# A minibinder against a DUF1492 domain-containing protein

The binder covers a mostly helical surface of this Acetobacterium protein, where nonpolar and aromatic side chains lie between charged residues, next to the end of the target chain.

Target sequence: MQKQIRAEIEECVRERIRIKAFLDTVKMPKLRTVLQLTYIECLDVDEIAIRLDYCSRQIQRLQDQALDLLET

Starting binder, 80 residues: MLAGLSKSALLAILKTLLSILKSNPSSFRSIYKLNKILLYIHIIKRHLKKEKESEEVEEIIEVLDEIEAIIKRLKKDLKQ

Here is the predicted structure of the unmutated complex.
Amino acid sequence: MQKQIRAEIEECVRERIRIKAFLDTVKMPKLRTVLQLTYIECLDVDEIAIRLDYCSRQIQRLQDQALDLLET
Amino acid sequence: MLAGLSKSALLAILKTLLSILKSNPSSFRSIYKLNKILLYIHIIKRHLKKEKESEEVEEIIEVLDEIEAIIKRLKKDLKQ
């Protein structure tokens, strides 16, 4: 029981680290921040818009721009 | 690795993932795994938007949309 819970926590930590490393390849700070808020902090577009003081349409445009810079 | 896949291979993989999500959604209970899948779905959609329309591209987008809908529902359930 306790070993399984620890393994699940370690897996979550590894997944977060991998996602963060991938997003960090985007060097433009504003675009990287939008990706981190979306995929690490799990904020929706409206929450990001409030956080950064932009309208939701601008957040969507920044998300698209940032996604275009990511290579798989 | 995704960039090295043919569209037919990608479609087959996505259909398999969709089938697994429909039959065993509880196996995807990590919010970070769900976010990783969403991230790749969004990247793939951006790349496909730049390509010429084709029946194969349309079918891939349809499968991606179905997967995304399931992932968003699973994320909503995890926020409880």

All structures and outcomes here come from computer modelling, not measurement. Each candidate is compared with the parent sequence, the best design so far, and substitutions are always in the binder.

## Helix 2 and the target's C-terminal region

The first candidate changes methionine 1 to leucine and arginine 46 to lysine. Met1 has no steady contact, while Arg46, in helix 2, packs against target Asp64 and Leu67 and forms salt bridges with Asp64 and Asp68. Computed binding goes down. No reliable pose emerges; lysine may span the aspartates less well than arginine's broad charged group, though neither substitution is tested alone.

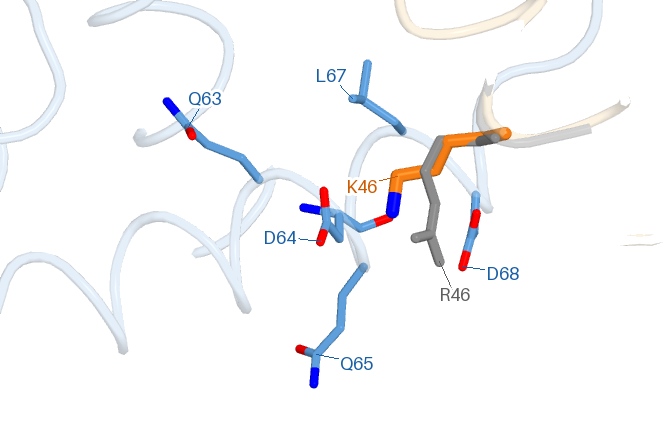
Arginine 46 to lysine, overlaid on the parent's pose near target Asp64, Leu67 and Asp68, with the old side chain gray, the new one orange and target residues blue. Throughout, dashed lines are the polar contacts of just the one model drawn; a bond that most other predictions lack is treated as absent in the text.

Next come lysine 36 to leucine, arginine 46 to tyrosine and lysine 50 to methionine. Lys36 pairs with target Glu15 and touches Ile19 but sits near the like-charged Arg18; Arg46 and Lys50 both pair with target Asp68. Predicted binding is about unchanged. The salt bridges go, but Leu36 and Tyr46 still pack, and binder His47 gains hydrogen bonds to the backbones of target Leu67 and Leu70, which may compensate.

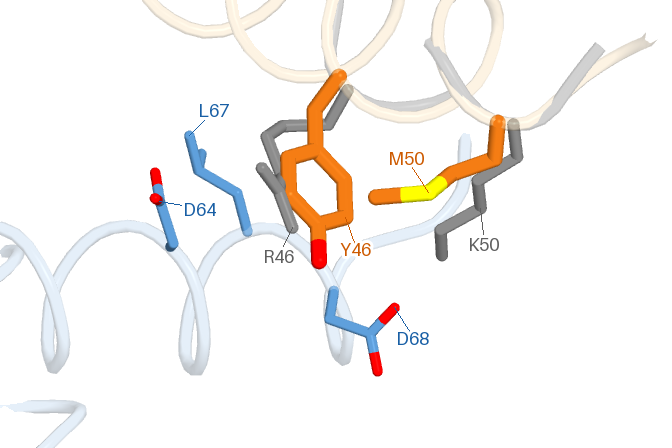
Arginine 46 to tyrosine and lysine 50 to methionine, with target Asp64, Leu67 and Asp68.

Tyrosine 40 to arginine is paired with isoleucine 43 to valine. Both original residues touch target Phe22 and Thr72, and Ile43 also reaches Leu70. The pair is predicted to strengthen binding greatly and is carried forward. Arg40 lies against Phe22, Val43 keeps all of isoleucine's partners, and binder Tyr32 gains a hydrogen bond to the backbone of target Ile40. Less bulk here may let the helix seat better.

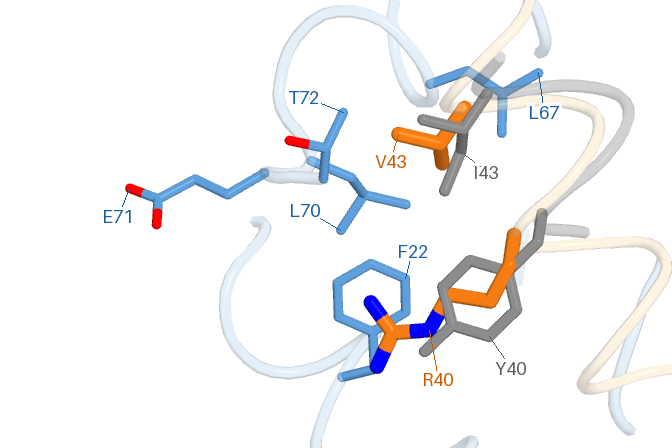
Isoleucine 43 to valine and tyrosine 40 to arginine, with target Phe22, Leu70 and Thr72.

## The start of helix 2 and its neighbors

Arginine 29 to alanine alters a loop residue without steady contacts, and lysine 33 to leucine replaces the salt-bridge partner of target Glu11. This candidate is far inferior by the score. Its placement is uncertain, perhaps because two positive charges disappear beside an acidic stretch of the target.

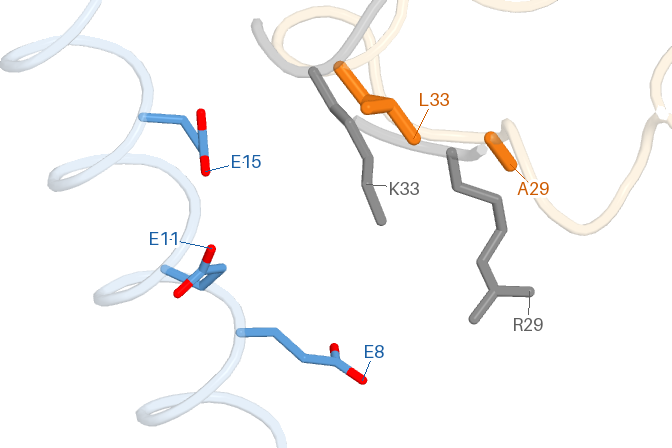
Lysine 33 to leucine and arginine 29 to alanine, with target Glu8, Glu11 and Glu15.

Another candidate takes alanine 3 to leucine, lysine 33 to alanine and lysine 36 to phenylalanine. Ala3 grazes target Thr72, while the lysines pair with target Glu11 and Glu15, respectively. Computed binding goes up, and this becomes the parent sequence. Phe36 packs against target Arg18, Ile19 and Phe22, Leu3 makes a backbone hydrogen bond to Thr72, and binder Ser30 bonds to Glu15. Added packing and relief of the repulsion from Arg18 plausibly outweigh the lost salt bridges, so Lys33 itself appears dispensable.

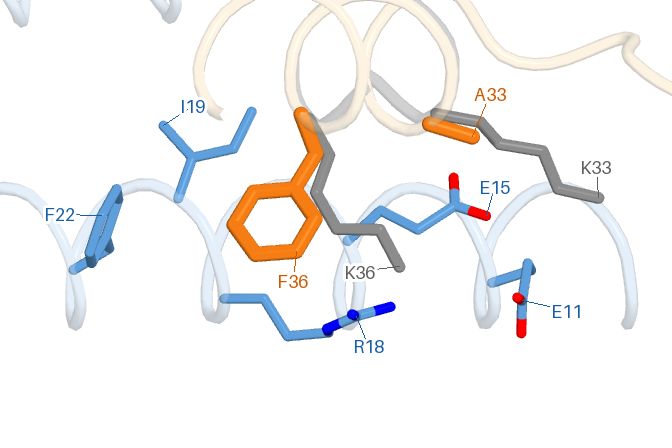
Lysine 36 to phenylalanine and lysine 33 to alanine, with target Glu11, Glu15, Arg18, Ile19 and Phe22.

## The middle of helix 2

Histidine 42 to glutamine comes with isoleucine 13 to valine and isoleucine 71 to valine, in helices 1 and 3. Only His42 has steady contacts, hydrogen-bonding to target Tyr39 and packing against it and Leu67. Expected affinity holds about level, and the parent stays. Gln42 loses the packing but keeps the hydrogen bond, which may be the more useful interaction.

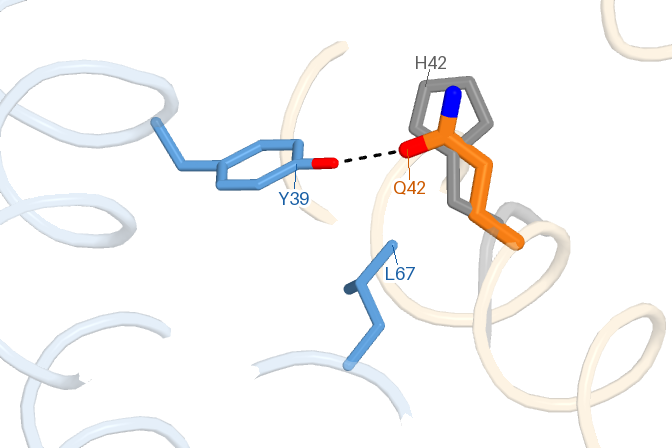
Histidine 42 to glutamine, with target Tyr39 and Leu67.

Phenylalanine 36 to tyrosine, leucine 39 to proline and arginine 40 to glutamate alter three residues touching target Phe22; Leu39 also meets target Leu23 and Tyr39. The combination is computed to be strongly unfavorable. No dependable pose results. Proline lacks the backbone NH that a helix needs, making it a likely contributor.

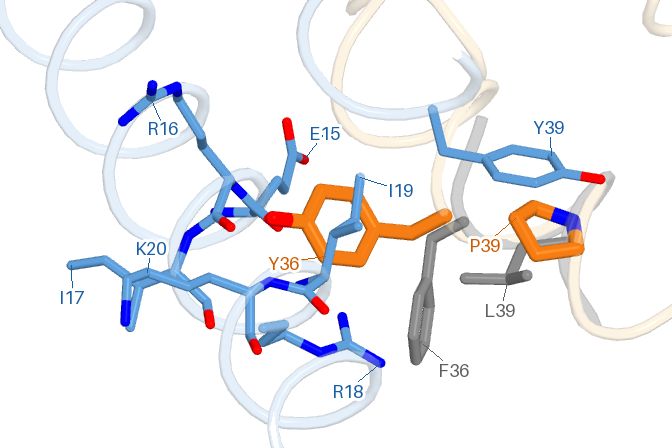
Phenylalanine 36 to tyrosine and leucine 39 to proline, overlaid on the parent's pose near target Arg18, Ile19 and Tyr39.

Leucine 39 to glutamine with arginine 40 to glutamate revisits two of those neighbors of target Phe22. Computed binding drops sharply, with no credible pose. Proline is thus not required for such a loss: a polar amide in the nonpolar patch, or the charge reversal beside it, may suffice.

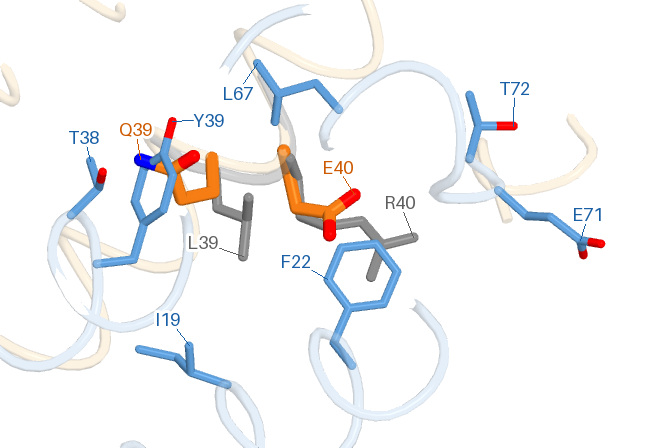
Leucine 39 to glutamine and arginine 40 to glutamate, overlaid on the parent's pose near target Phe22, Tyr39 and Thr72.

## The flanks of the central patch

Leucine 2 to tyrosine and leucine 3 to isoleucine change loop residues beside target Thr72. With them, tyrosine 32 to phenylalanine alters a ring lying across target Cys12, Glu15, Arg16, Ile19 and Ile40. Predicted binding is essentially the same. Phe32 keeps those partners, suggesting that the ring matters more than its hydroxyl, and Tyr2 packs against Thr72 as Ile3 withdraws.

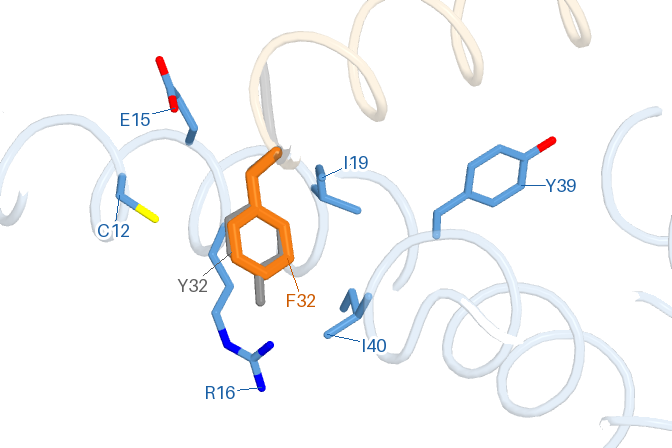
Tyrosine 32 to phenylalanine, with target Cys12, Glu15, Arg16, Ile19 and Ile40.

The next substitutions are alanine 33 to lysine, arginine 46 to lysine and histidine 47 to arginine. Ala33 brushes target Glu15, Arg46 bridges Asp64 and Asp68, and His47 touches Thr72. Together they are expected to reduce affinity greatly. Yet Lys33 pairs with target Glu11 and Glu15, Lys46 keeps both bridges, and Arg47 bonds to the Leu70 backbone. The cost may be central, where binder Leu39 loses target Leu23 and binder Val43 loses target Phe22.

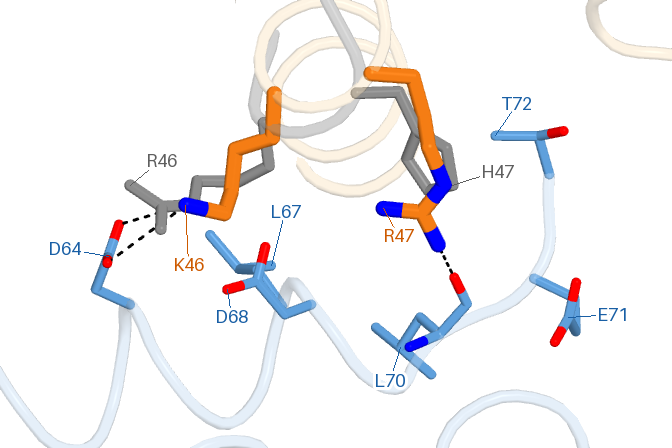
Arginine 46 to lysine and histidine 47 to arginine, with target Asp64, Asp68, Leu70 and Thr72.

Leucine 3 to alanine, asparagine 35 to arginine and arginine 40 to histidine follow. Leu3 bonds to target Thr72, Asn35 to the backbone of target Tyr39, and Arg40 rests on Phe22. By the score, the candidate is much inferior. Arg35 shifts to target Ile40 and Cys42, Ala3 only skims Thr72, and His40 touches Phe22 and Thr72. Losing the original hydrogen bonds may be responsible.

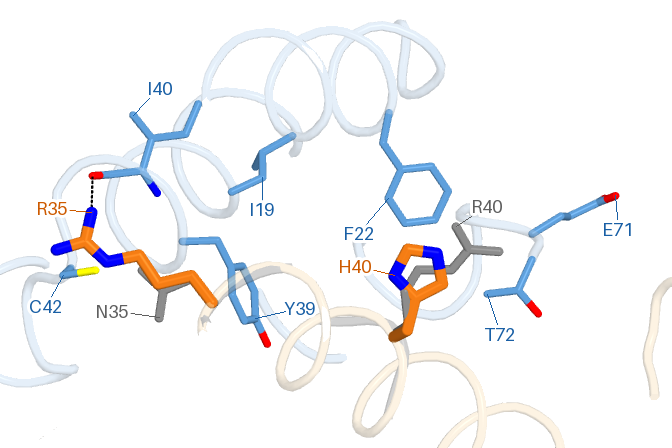
Asparagine 35 to arginine and arginine 40 to histidine, with target Phe22, Tyr39, Ile40 and Cys42.

Serine 30 to glutamine and isoleucine 31 to valine sit where helix 2 begins. Ser30 hydrogen-bonds to target Glu15, and Ile31 grazes Cys42. The pair is predicted to weaken binding. Gln30 packs against target Cys12 instead, and Val31 has no steady contact; short serine probably fits the Glu15 bond better.

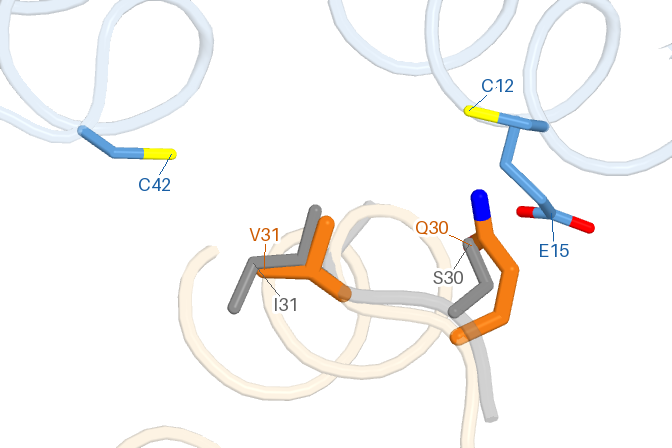
Serine 30 to glutamine and isoleucine 31 to valine, with target Cys12, Glu15 and Cys42.

## Along the binding face of helix 2

Phenylalanine 36 to tyrosine, leucine 39 to alanine and arginine 46 to alanine involve two partners of target Phe22 and the bridge to its aspartates. Computed binding falls steeply, and the model finds no convincing pose. The alanines probably leave the nonpolar patch underfilled and the aspartates less well paired.

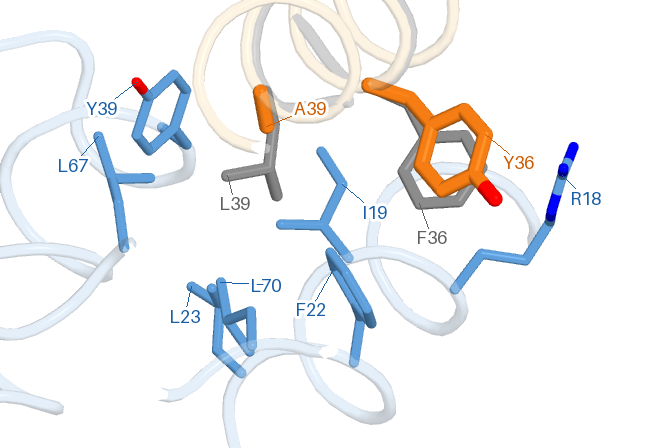
Phenylalanine 36 to tyrosine and leucine 39 to alanine, overlaid on the parent's pose near target Ile19, Phe22 and Leu23.

Alanine 33 to tryptophan, asparagine 35 to phenylalanine and histidine 47 to arginine enlarge residues near target Glu15, Tyr39 and Thr72, respectively. The set is computed to be highly unfavorable. With no trustworthy pose, the cause is uncertain, but the rings may crowd the interface, and phenylalanine cannot make asparagine's side-chain hydrogen bond.

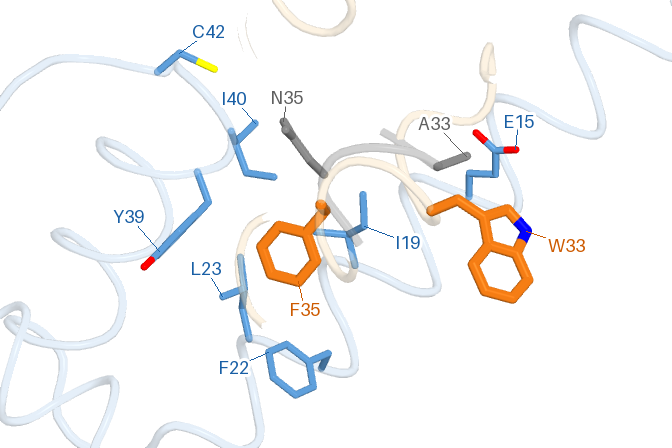
Asparagine 35 to phenylalanine and alanine 33 to tryptophan, with target Glu15, Tyr39 and Ile40.

Phenylalanine 36 to serine and leucine 39 to aspartate replace residues packed around target Phe22, while lysine 79 to methionine alters a helix 3 residue that brushes target Cys42. A large loss of affinity is expected. The binder has no well-defined placement, plausibly because serine removes packing and aspartate would bury a charge.

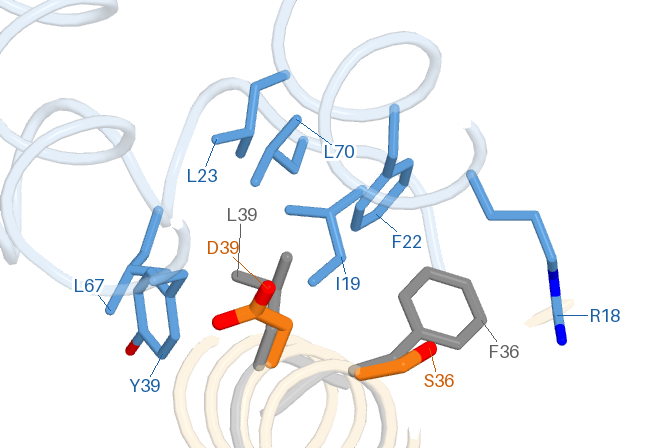
Leucine 39 to aspartate and phenylalanine 36 to serine, overlaid on the parent's pose near target Ile19, Phe22 and Leu23.

## The binder's ends and the surface around Phe22

Glycine 4 to serine and glutamate 51 to lysine change loop residues without steady contacts, and lysine 79 to alanine changes the one skimming target Cys42. The candidate is superior by the score and becomes the parent sequence. None of the new side chains steadily touches the target, so direct contacts do not explain this. The effect may be indirect: binder Met1 and Leu2 now pack against target Thr72, with Leu2 adding a backbone hydrogen bond.

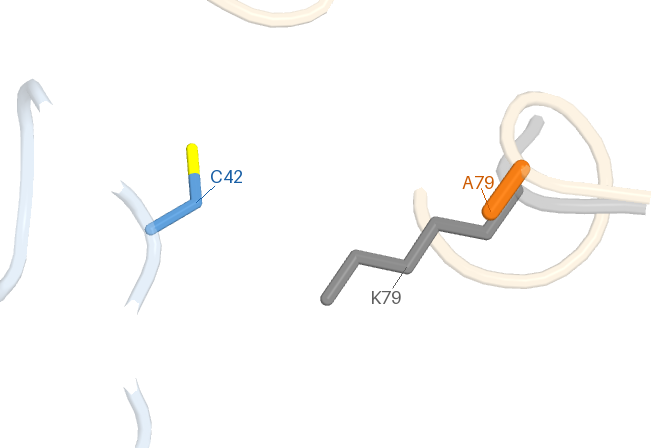
Lysine 79 to alanine, with target Cys42.

Methionine 1 to arginine, phenylalanine 36 to methionine and isoleucine 44 to tyrosine come next. Met1 touches target Glu71 and Thr72, Phe36 touches Ile19 and Phe22, and Ile44 touches Thr72. Computed binding goes down. Met36 and Tyr44 keep their partners, but Arg1 loses contact and the backbone bonds from binder Leu2 and Leu3 to Thr72 vanish, suggesting a loosened N-terminal loop.

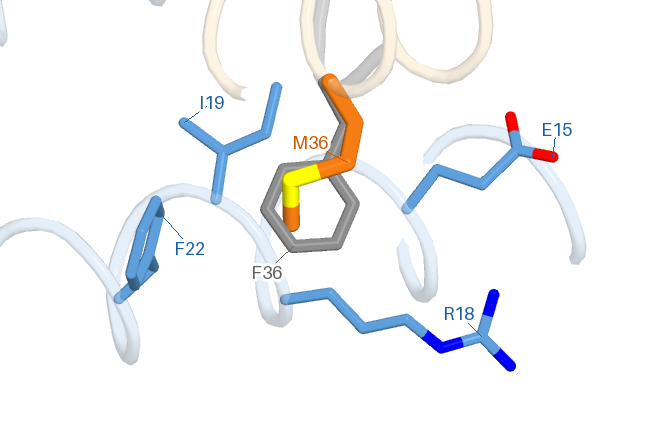
Phenylalanine 36 to methionine, with target Arg18, Ile19 and Phe22.

Valine 43 to tryptophan accompanies arginine 46 to threonine. Val43 fits among target Phe22, Leu70 and Thr72, and Arg46 pairs with Asp64 and Asp68. These substitutions are predicted to weaken binding substantially. Trp43 trades Phe22 for Leu67, Thr46 makes no salt bridge, and binder Met1 and Leu2 leave Thr72. Tryptophan is probably too large for this site.

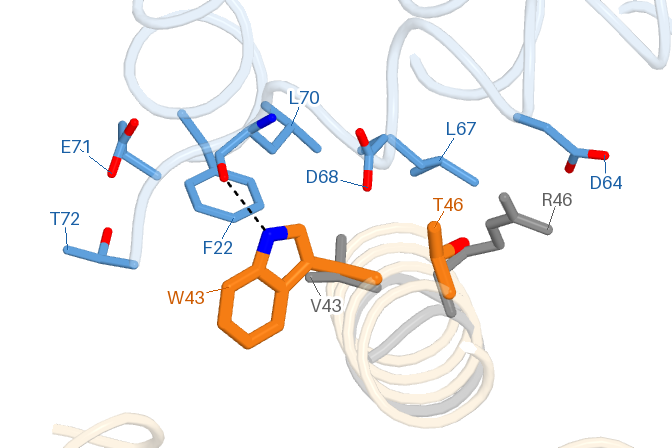
Valine 43 to tryptophan and arginine 46 to threonine, with target Phe22, Asp64, Leu67 and Asp68.

Leucine 38 to glutamine, leucine 39 to lysine and arginine 46 to alanine alter a glancing contact with target Tyr39, the central contact with Phe22 and Leu23, and the aspartate bridge. Computed binding goes down heavily, and no reliable pose is found. Lysine likely suits the nonpolar patch poorly, though the other substitutions may contribute.

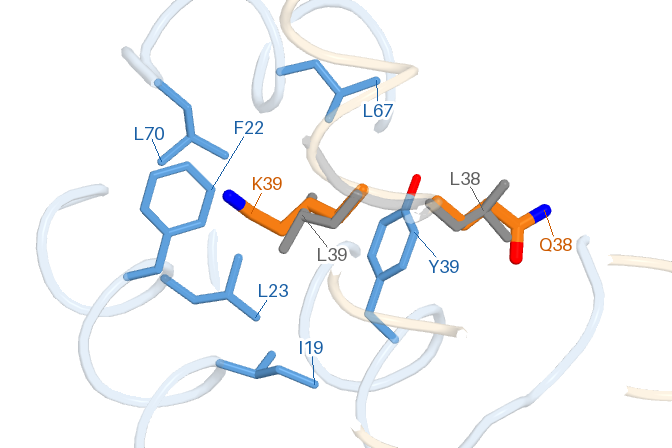
Leucine 39 to lysine and leucine 38 to glutamine, overlaid on the parent's pose near target Phe22, Leu23 and Tyr39.

## What the target wants

The best design carries Leu3, Ser4, Ala33, Phe36, Arg40, Val43, Lys51 and Ala79. Its interface is modelled with confidence, and it is predicted to bind far more strongly than the starting design.

Final sequence: MLLSLSKSALLAILKTLLSILKSNPSSFRSIYALNFILLRIHVIKRHLKKKKESEEVEEIIEVLDEIEAIIKRLKKDLAQ

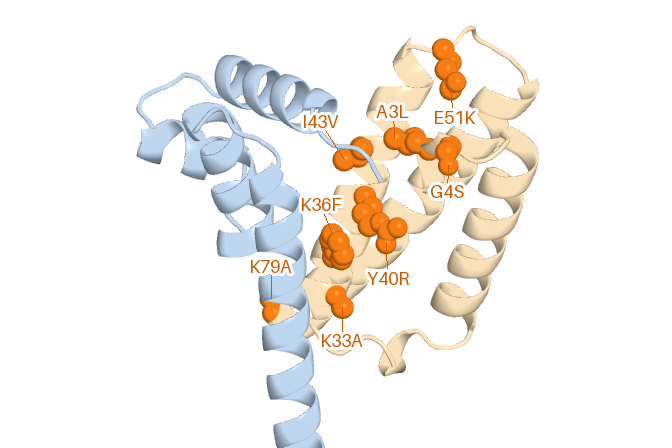
The whole final complex, with the target pale blue, the binder pale orange and side chains that differ from the start as orange spheres.

The predictions favor a helix that lays nonpolar side chains over target Ile19, Phe22, Leu23, Tyr39 and Leu70: phenylalanine at binder position 36, leucine at 39 and a compact valine at 43, with an aromatic ring at 32. Every candidate replacing Leu39 fares far worse, although each carries other substitutions.

Around this core, they favor hydrogen bonds from binder Asn35 and histidine or glutamine at 42 to target Tyr39, and from binder Arg40 and the N-terminal backbone to target Thr72. Positive residues meet the acidic edges, with binder Arg29 at target Glu8, Arg46 at Asp64 and Asp68, and Lys50 at Asp68, though one candidate with Tyr46 and Met50 holds level.

The predictions argue against proline, polar or very small residues at binder position 39, glutamate at 40, great bulk at 35 or 43, and adding salt bridges at the expense of central packing.